# Tuning a nanobody against a RelE/ParE toxin

The target is a type II toxin-antitoxin system RelE/ParE family toxin from Bacteroidota.

Target sequence: MPVNVIYNKKFLKDLALLPSKQRIKVEKLVFQEIPAYEHLSEIKNLKKLQGYELYFRIRVGDYRIGLKIENQNLVFERILHRKDIYNLFP

Starting nanobody, numbered sequentially: QVQLVESGGGLVQAGGSLRLSCTASGYTFRIIIMAWYRQAPGKERELVAAIMTYGFKLYADSVKGRFTISRDNTKNTVSLQMDSLKPEDTAVYYCNALARERDYGRVRDFWGQGTQVTVSS

Here is the predicted structure of the unmutated complex.
């Protein structure tokens, strides 16, 4: 697992916009579950973005969590609706 | 508008403790996330701790086990208890609120003025 898990400001803004049910799900995933994993393979629904080496997304219902994984940093960058993520992220 | 007022900063010796407080006032917004950021000279502002919807807490790795974020709903106050302070914790600490406008669903970002924390060796 990457040594550092980082949550940028835009990610926190996106999180605050989520409906409360989805916000709770995402909070548990990104603040509790993922930081406790030993390997990236434990992250369900993680996929690399086509055309990008360091950018990934995680599916949570209708939403997608955009992240960058580089060196030993896992950076949570965005949470967008599935219709928007491929146009707006990275 | 949400106004945020920090207090509790100061000078303390390494190994000591400080408690920062931030009180929110004058607002028509619902506060969703409260956080503490810090900025040392020549460095970017960084997240220190946040308290989420339903009370989930987040800490930067550099402060885990030493800092505790808490919220007092009766006083609209968020606090940061800082124990085992190190010279590396020297920075201006900023209170931050992400708050939603009631009728529009927009989230606005509000900042306090900052409070200086200086940890001497």
């Amino acid at each position: 697992m990457p040594v550092n898990v980082i949550y940028n400001k835009k990610f926190l803004k996106d999180l605050a916009l989520l409906p409360s049910k989805q916000r709770i799900k995402v909070e548990k995933l990104v603040f509790q579950e993922i930081p406790a994993y030993e390997h990236l393979s434990e992250i369900k629904n993680l996929k690399k973005l086509q055309g990008y080496e360091l950018y990934f997304r995680i599916r949570v219902g209708d939403y997608r969590i955009g992240l960058k994984i580089e060196n030993q940093n896992l950076v949570f960058e965005r949470i967008l609706h599935r219709k928007d993520i491929y146009n707006l992220f990275p | 508008q949400v106004q945020l007022v920090e207090s509790g900063g100061g000078l303390v010796q390494a190994g000591g403790s400080l408690r920062l407080s931030c009180t929110a006032s004058g607002y028509t917004f619902r506060i969703i996330i409260m956080a503490w950021y810090r900025q040392a000279p020549g460095k970017e502002r960084e997240l220190v701790a946040a308290i989420m919807t339903y009370g989930f807490k987040l800490y930067a790795d550099s402060v885990k086990g030493r800092f505790t974020i808490s919220r007092d709903n009766t006083k609209n106050t968020v606090s940061l208890q800082m124990d085992s302070l190190k010279p590396e914790d020297t920075a201006v600490y900023y209170c931050n609120a992400l708050a939603r406008e009631r009728d529009y669903g927009r989230v606005r970002d509000f900042w306090g003025q900052g409070t200086q924390v200086t940890v001497s060796s």

Nothing here was measured: every structure and every effect on binding is a model's prediction.

## Ile32Thr

For the Ile32Thr variant, predicted affinity declines. In the starting design, Ile32 of the binder's CDR1 rests against the target's Ala16 and Arg23. Threonine is smaller and more polar, so it probably covers this patch less well, though the variant yields no reliable pose to check.

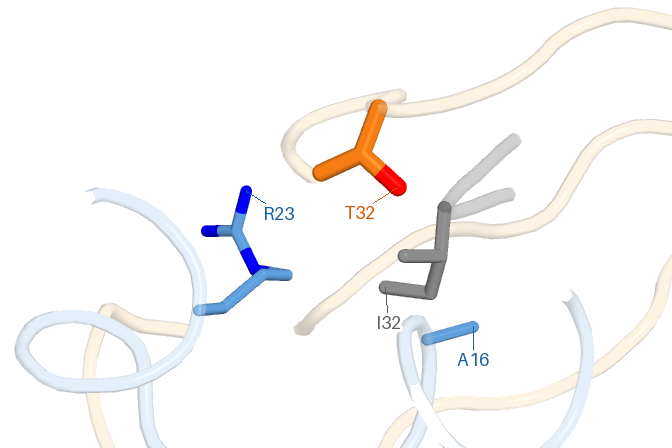
Ile32Thr beside target Ala16 and Arg23, with the old side chain gray, the new one orange and target residues blue. Dashes in these pictures mark polar contacts in a single prediction; a bond that most other predictions lack is treated as absent in the text.

## Arg100Lys

Swapped into the starting design, Arg100Lys boosts predicted binding. The CDR3 arginine hydrogen-bonds to the backbone of target Ala16 and Leu17. Lysine bonds to Leu17 and Leu18 instead, and still leans on Leu17. Both residues sit near the like-charged target Arg23, so the gain may reflect a better fit to the backbone where the helix gives way to a loop. This variant becomes the working design.

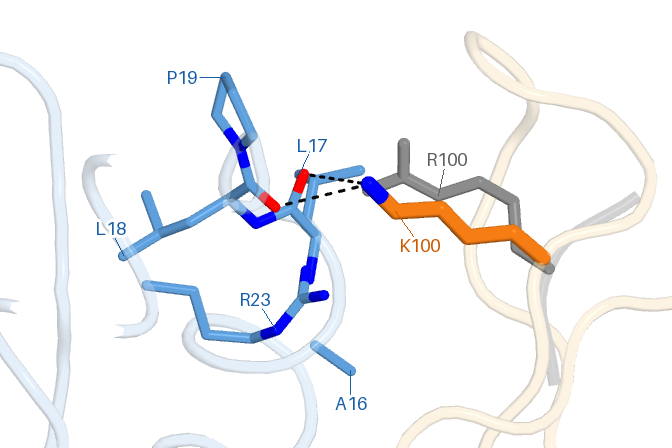
Arg100Lys with target Ala16, Leu17, Leu18 and Arg23.

## Ile32Tyr/Phe56Gln/Lys100Leu/Asp109Gln

This variant's predicted binding falls far short of the working design's, and its placement is uncertain. The mutations remove CDR2 Phe56's ring from target Glu27, Lys28, Phe31 and Gln32, the amine that lets Lys100 bond to the backbone, and the charge behind CDR3 Asp109's salt bridge to target Lys9. Position 32 also grows bulkier. Any of these could contribute.

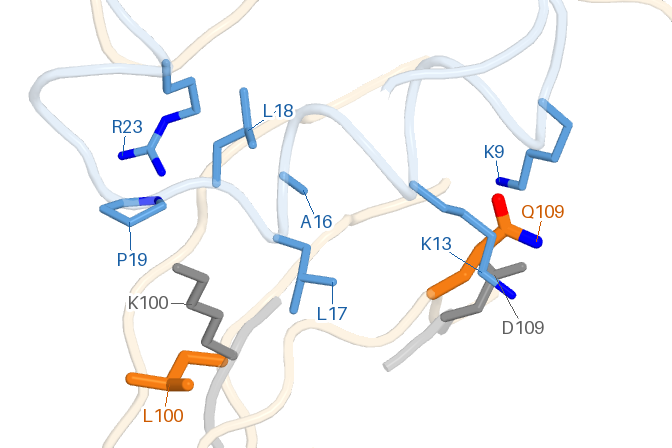
Lys100Leu and Asp109Gln laid onto the earlier design's pose, near target Lys9, Lys13, Leu17 and Leu18.

## Tyr54Asn/Phe56Tyr/Leu58Val/Leu98Thr

Against the working design, this variant loses by a wide predicted margin and has no dependable pose. Beforehand, the binder's Tyr54 touches target Ile24, Leu58 meets Tyr7 and Phe31, and CDR3 Leu98 covers Leu12 and Lys13. Shrinking all three plausibly strips away greasy contact, while the hydroxyl added at 56 cannot be judged separately.

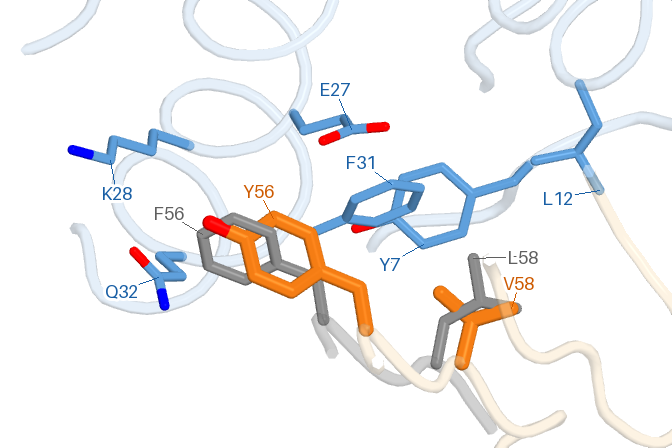
Phe56Tyr and Leu58Val with target Tyr7, Glu27, Phe31 and Gln32.

## Ile32Thr with Lys100 in place

On this background, Ile32Thr sends predicted affinity sharply down. Again there is no trustworthy pose, and again the likely cost is isoleucine's nonpolar contact with target Ala16 and Arg23.

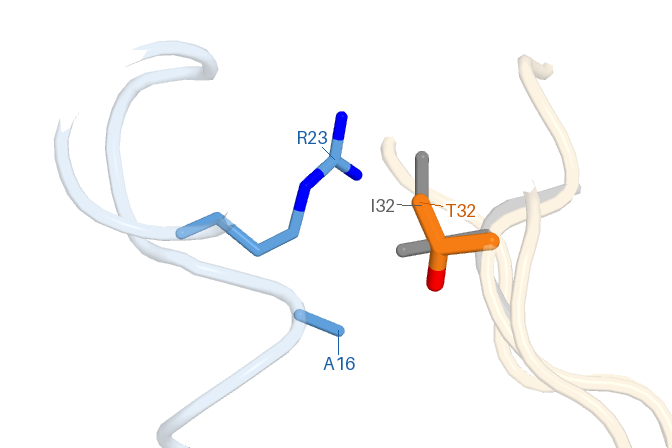
Ile32Thr near target Ala16 and Arg23.

## Arg30Glu/Ile33Val/Lys57Thr/Leu58Ile

Added to the working design, these mutations strengthen modelled binding, and all four are carried forward. In CDR1, Arg30 has no lasting target contact, whereas Glu30 grazes target Arg23; Val33 gives up Ile33's contacts with Leu12 and Ala16. In CDR2, position 57 stays clear of the target, and Ile58 keeps leucine's hold on Tyr7 and Phe31.

Shedding two positive charges may suit this lysine- and arginine-rich surface, but no single mutation can take the credit.

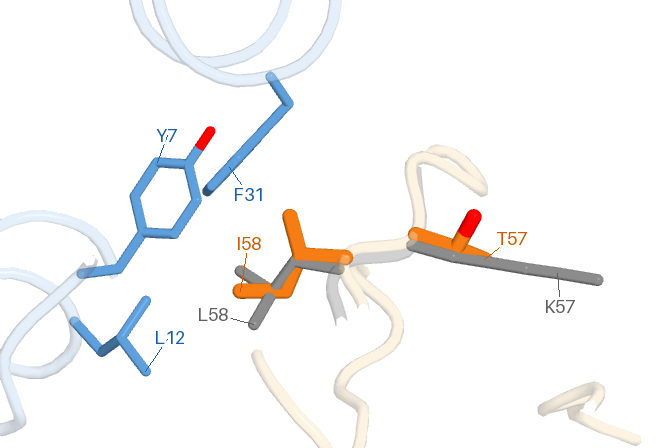
Leu58Ile and Lys57Thr with target Tyr7, Leu12 and Phe31.

## Glu30His/Tyr54Ala/Ile58Gly/Leu98Asn

This variant is predicted to underperform the working design badly, and the model cannot place it with confidence. Glycine leaves no side chain for target Tyr7 and Phe31, and asparagine puts a polar group where Leu98 meets Leu12. The acid near target Arg23 and the ring on Ile24 also go. Lost hydrophobic packing is a reasonable suspect.

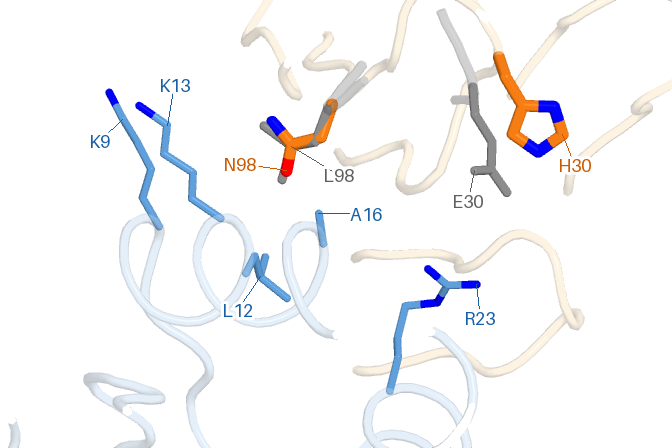
Leu98Asn and Glu30His with target Leu12, Lys13 and Arg23.

## Ile32Arg/Met52Pro/Phe56Glu/Asp109His

In predicted binding, the working design wins easily, and the variant finds no convincing pose. Judging from the earlier contacts, Arg32 would face target Arg23 and Glu56 would face Glu27, both like-charge pairings. Proline removes CDR2 Met52's reach to target Glu27 and Phe31, and histidine gives up Asp109's salt bridges to Lys9 and Lys13.

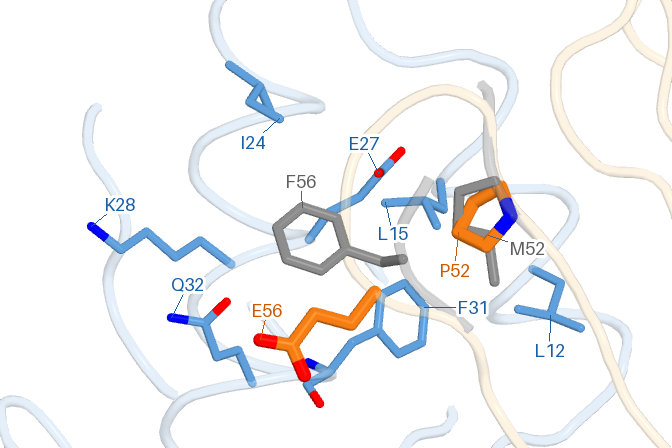
Phe56Glu and Met52Pro laid onto the earlier design's pose, near target Glu27, Lys28, Phe31 and Gln32.

## Tyr54Ser

With Tyr54Ser, computed affinity improves. Tyrosine lies against target Ile24, while the much shorter serine hydrogen-bonds to Glu27. A small, well-placed donor seems to be worth more here than the ring's contact. Ser54 joins the working design.

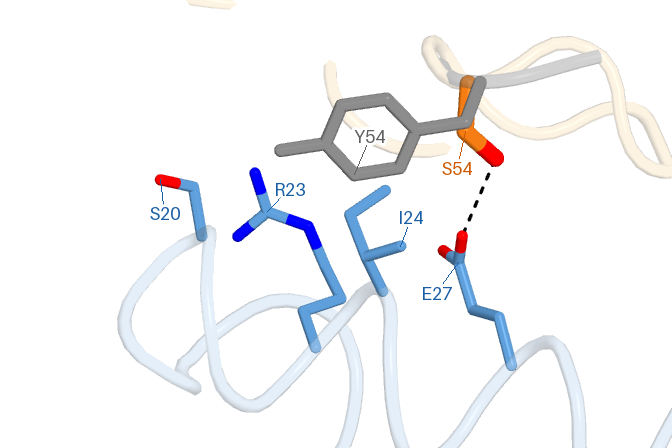
Tyr54Ser with target Ile24 and Glu27.

## Gly105Asp

Introducing Gly105Asp leaves predicted binding about the same. This CDR3 position only brushes target Leu17 with either residue, and the new acid gains no partner. The working design keeps glycine.

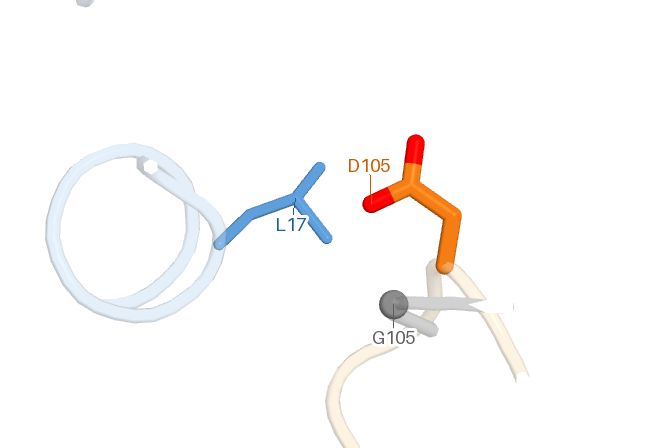
Gly105Asp beside target Leu17.

## Val33Gly/Ser54Ile/Phe56Tyr/Gly105Leu

This variant trails the working design by a long way in predicted binding, with no settled pose. Isoleucine cannot make Ser54's hydrogen bond to target Glu27, and tyrosine adds a hydroxyl to a closely packed ring. Val33 and Gly105 only skim target Ala16 and Leu17, although moving glycines around could alter loop shape. The causes cannot be separated.

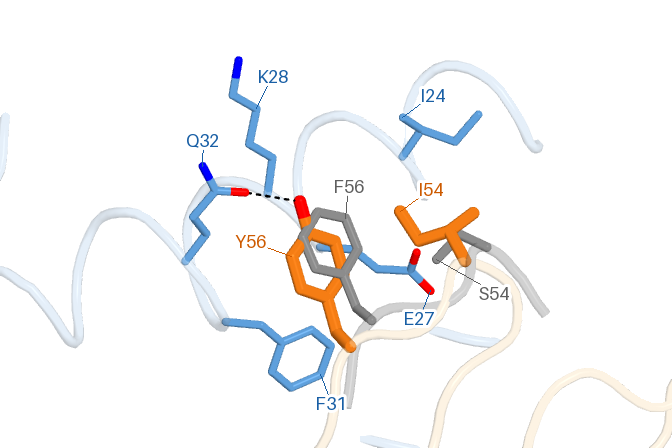
Phe56Tyr and Ser54Ile with target Ile24, Glu27 and Phe31.

## Ile32Thr with Glu30 and Ser54 in place

Between Ile32Thr and the working design, the predicted advantage goes to the working design. This time there is a pose to inspect: threonine keeps the contact with target Ala16 but loses Arg23, which forms a salt bridge with the binder's Glu30. That new pair apparently does not make up for isoleucine's packing.

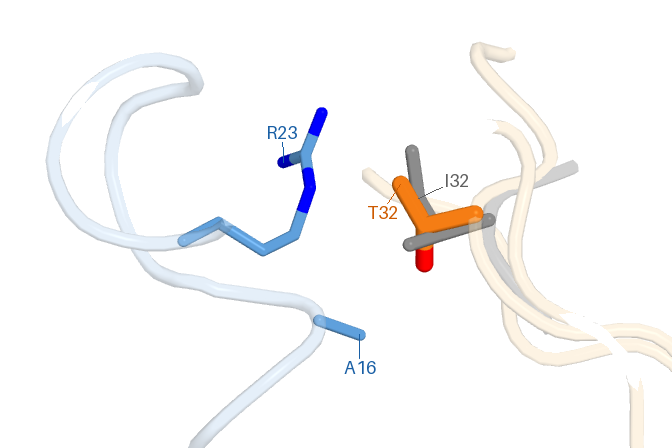
Ile32Thr with target Ala16 and Arg23.

## Met52Phe/Ile58Trp/Lys100Trp/Val107Asp

For this variant, predicted affinity drops steeply and no clear pose emerges. Met52 and Ile58 both touch target Phe31, so two large rings may crowd it. Tryptophan at 100 forfeits lysine's backbone bonds, and aspartate puts a charge where CDR3 Val107 sits on nonpolar target Ala16 and Leu17.

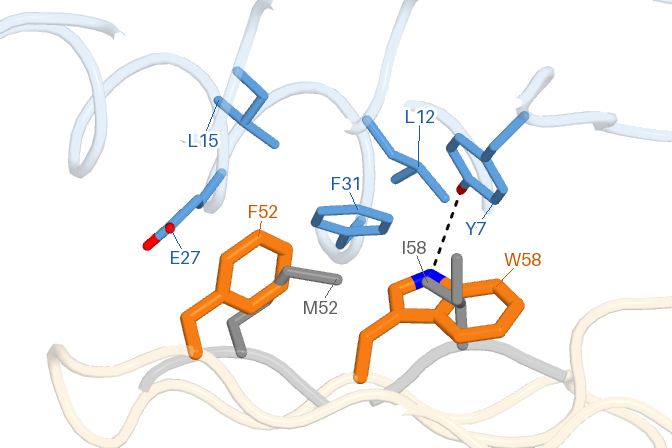
Met52Phe and Ile58Trp with target Tyr7, Glu27 and Phe31.

## Thr53Arg/Phe56Trp/Gly105Asn/Asp109Glu

Together, these mutations enhance predicted binding, giving a new working design. Just beforehand, Asp109 bridges only to target Lys9; the longer Glu109 lies along both Lys9 and Lys13 and forms salt bridges with each. Trp56 keeps target Glu27, Phe31 and Gln32 but lets go of Lys28, and the binder's framework Tyr37 gains contact with Lys9.

In CDR2, Arg53 loses threonine's faint touch on target Arg23, while Asn105 still only grazes Leu17. Glutamate's reach is an appealing explanation, but it is not tested alone.

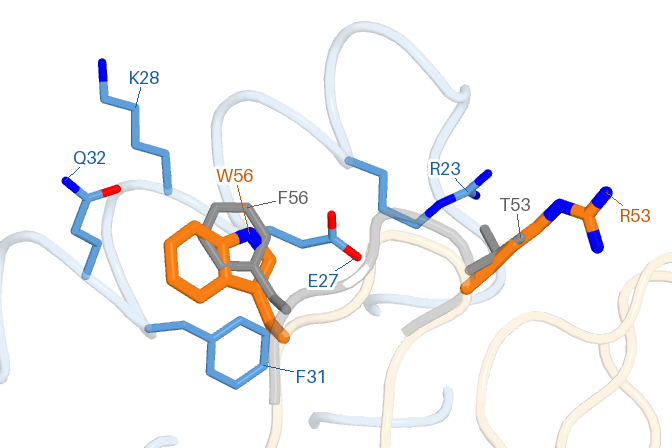
Phe56Trp and Thr53Arg with target Arg23, Glu27, Phe31 and Gln32.

## Val107Ala

The Val107Ala variant is predicted to bind less well than the working design. Valine spans target Ala16 and Leu17, but alanine reaches only Leu17. The binder's Lys100 also loses its hydrogen bond to the Leu17 backbone, suggesting that valine helps position the loop as well as covering the helix.

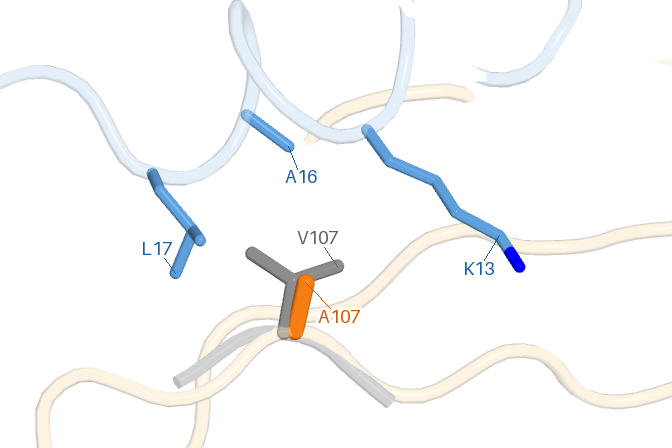
Val107Ala with target Ala16 and Leu17.

## Ser54Asn/Trp56His/Leu98Tyr/Glu109Asp

Here the prediction strongly favors the working design, and the variant's pose is unresolved. Histidine offers target Phe31 less surface than tryptophan, tyrosine may be too large against Leu12 and Lys13, and asparagine may not reproduce serine's bond to Glu27. Aspartate at 109 served in earlier designs, so it seems unlikely to explain the whole drop.

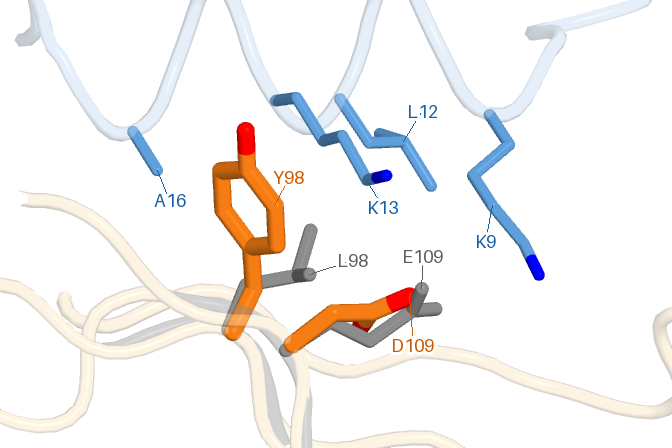
Leu98Tyr and Glu109Asp laid onto the earlier design's pose, near target Lys9, Leu12 and Lys13.

## The final design

The best design overall is the working design that took in Thr53Arg/Phe56Trp/Gly105Asn/Asp109Glu. It also carries Arg100Lys, Arg30Glu/Ile33Val/Lys57Thr/Leu58Ile and Tyr54Ser. It is predicted to bind far better than the starting nanobody, with a confidently modelled interface.

Final sequence: QVQLVESGGGLVQAGGSLRLSCTASGYTFEIIVMAWYRQAPGKERELVAAIMRSGWTIYADSVKGRFTISRDNTKNTVSLQMDSLKPEDTAVYYCNALAKERDYNRVREFWGQGTQVTVSS

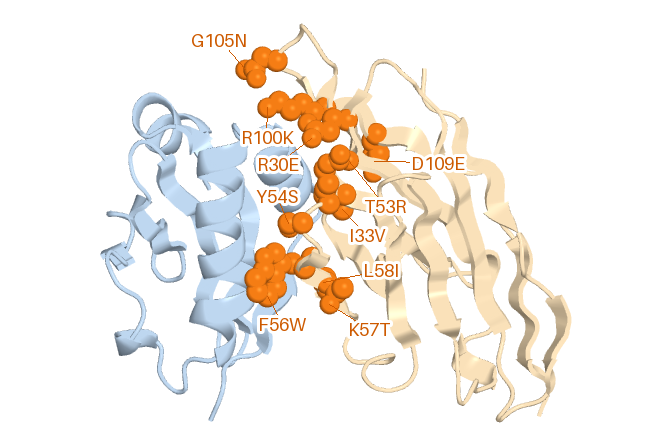
The whole final complex, with the target pale blue, the binder pale orange and side chains that differ from the start as orange spheres.

## What this target wants

The predictions favor nonpolar cover along the target's helices. The clearest cases, each tested alone, are the binder's Ile32 on target Ala16 and Arg23, and Val107 on Ala16 and Leu17. With less direct evidence, they favor Leu98 over target Leu12 and Lys13, and a cluster around Phe31 made of Met52, a large aromatic at 56, and isoleucine or leucine at 58.

Among the binder's polar residues, single mutations support a small serine at 54 for target Glu27, and lysine at 100 for the Leu17 and Leu18 backbone. An acid at 109, glutamate in the best design, complements target Lys9 and Lys13. Position 105 appears more tolerant.

The predictions argue against shrinking Ile32 or Val107. More tentatively, since these mutations come only in groups, they discourage crowding target Phe31, putting charges on nonpolar patches, adding like charges beside Arg23 or Glu27, and removing the acid at binder position 109.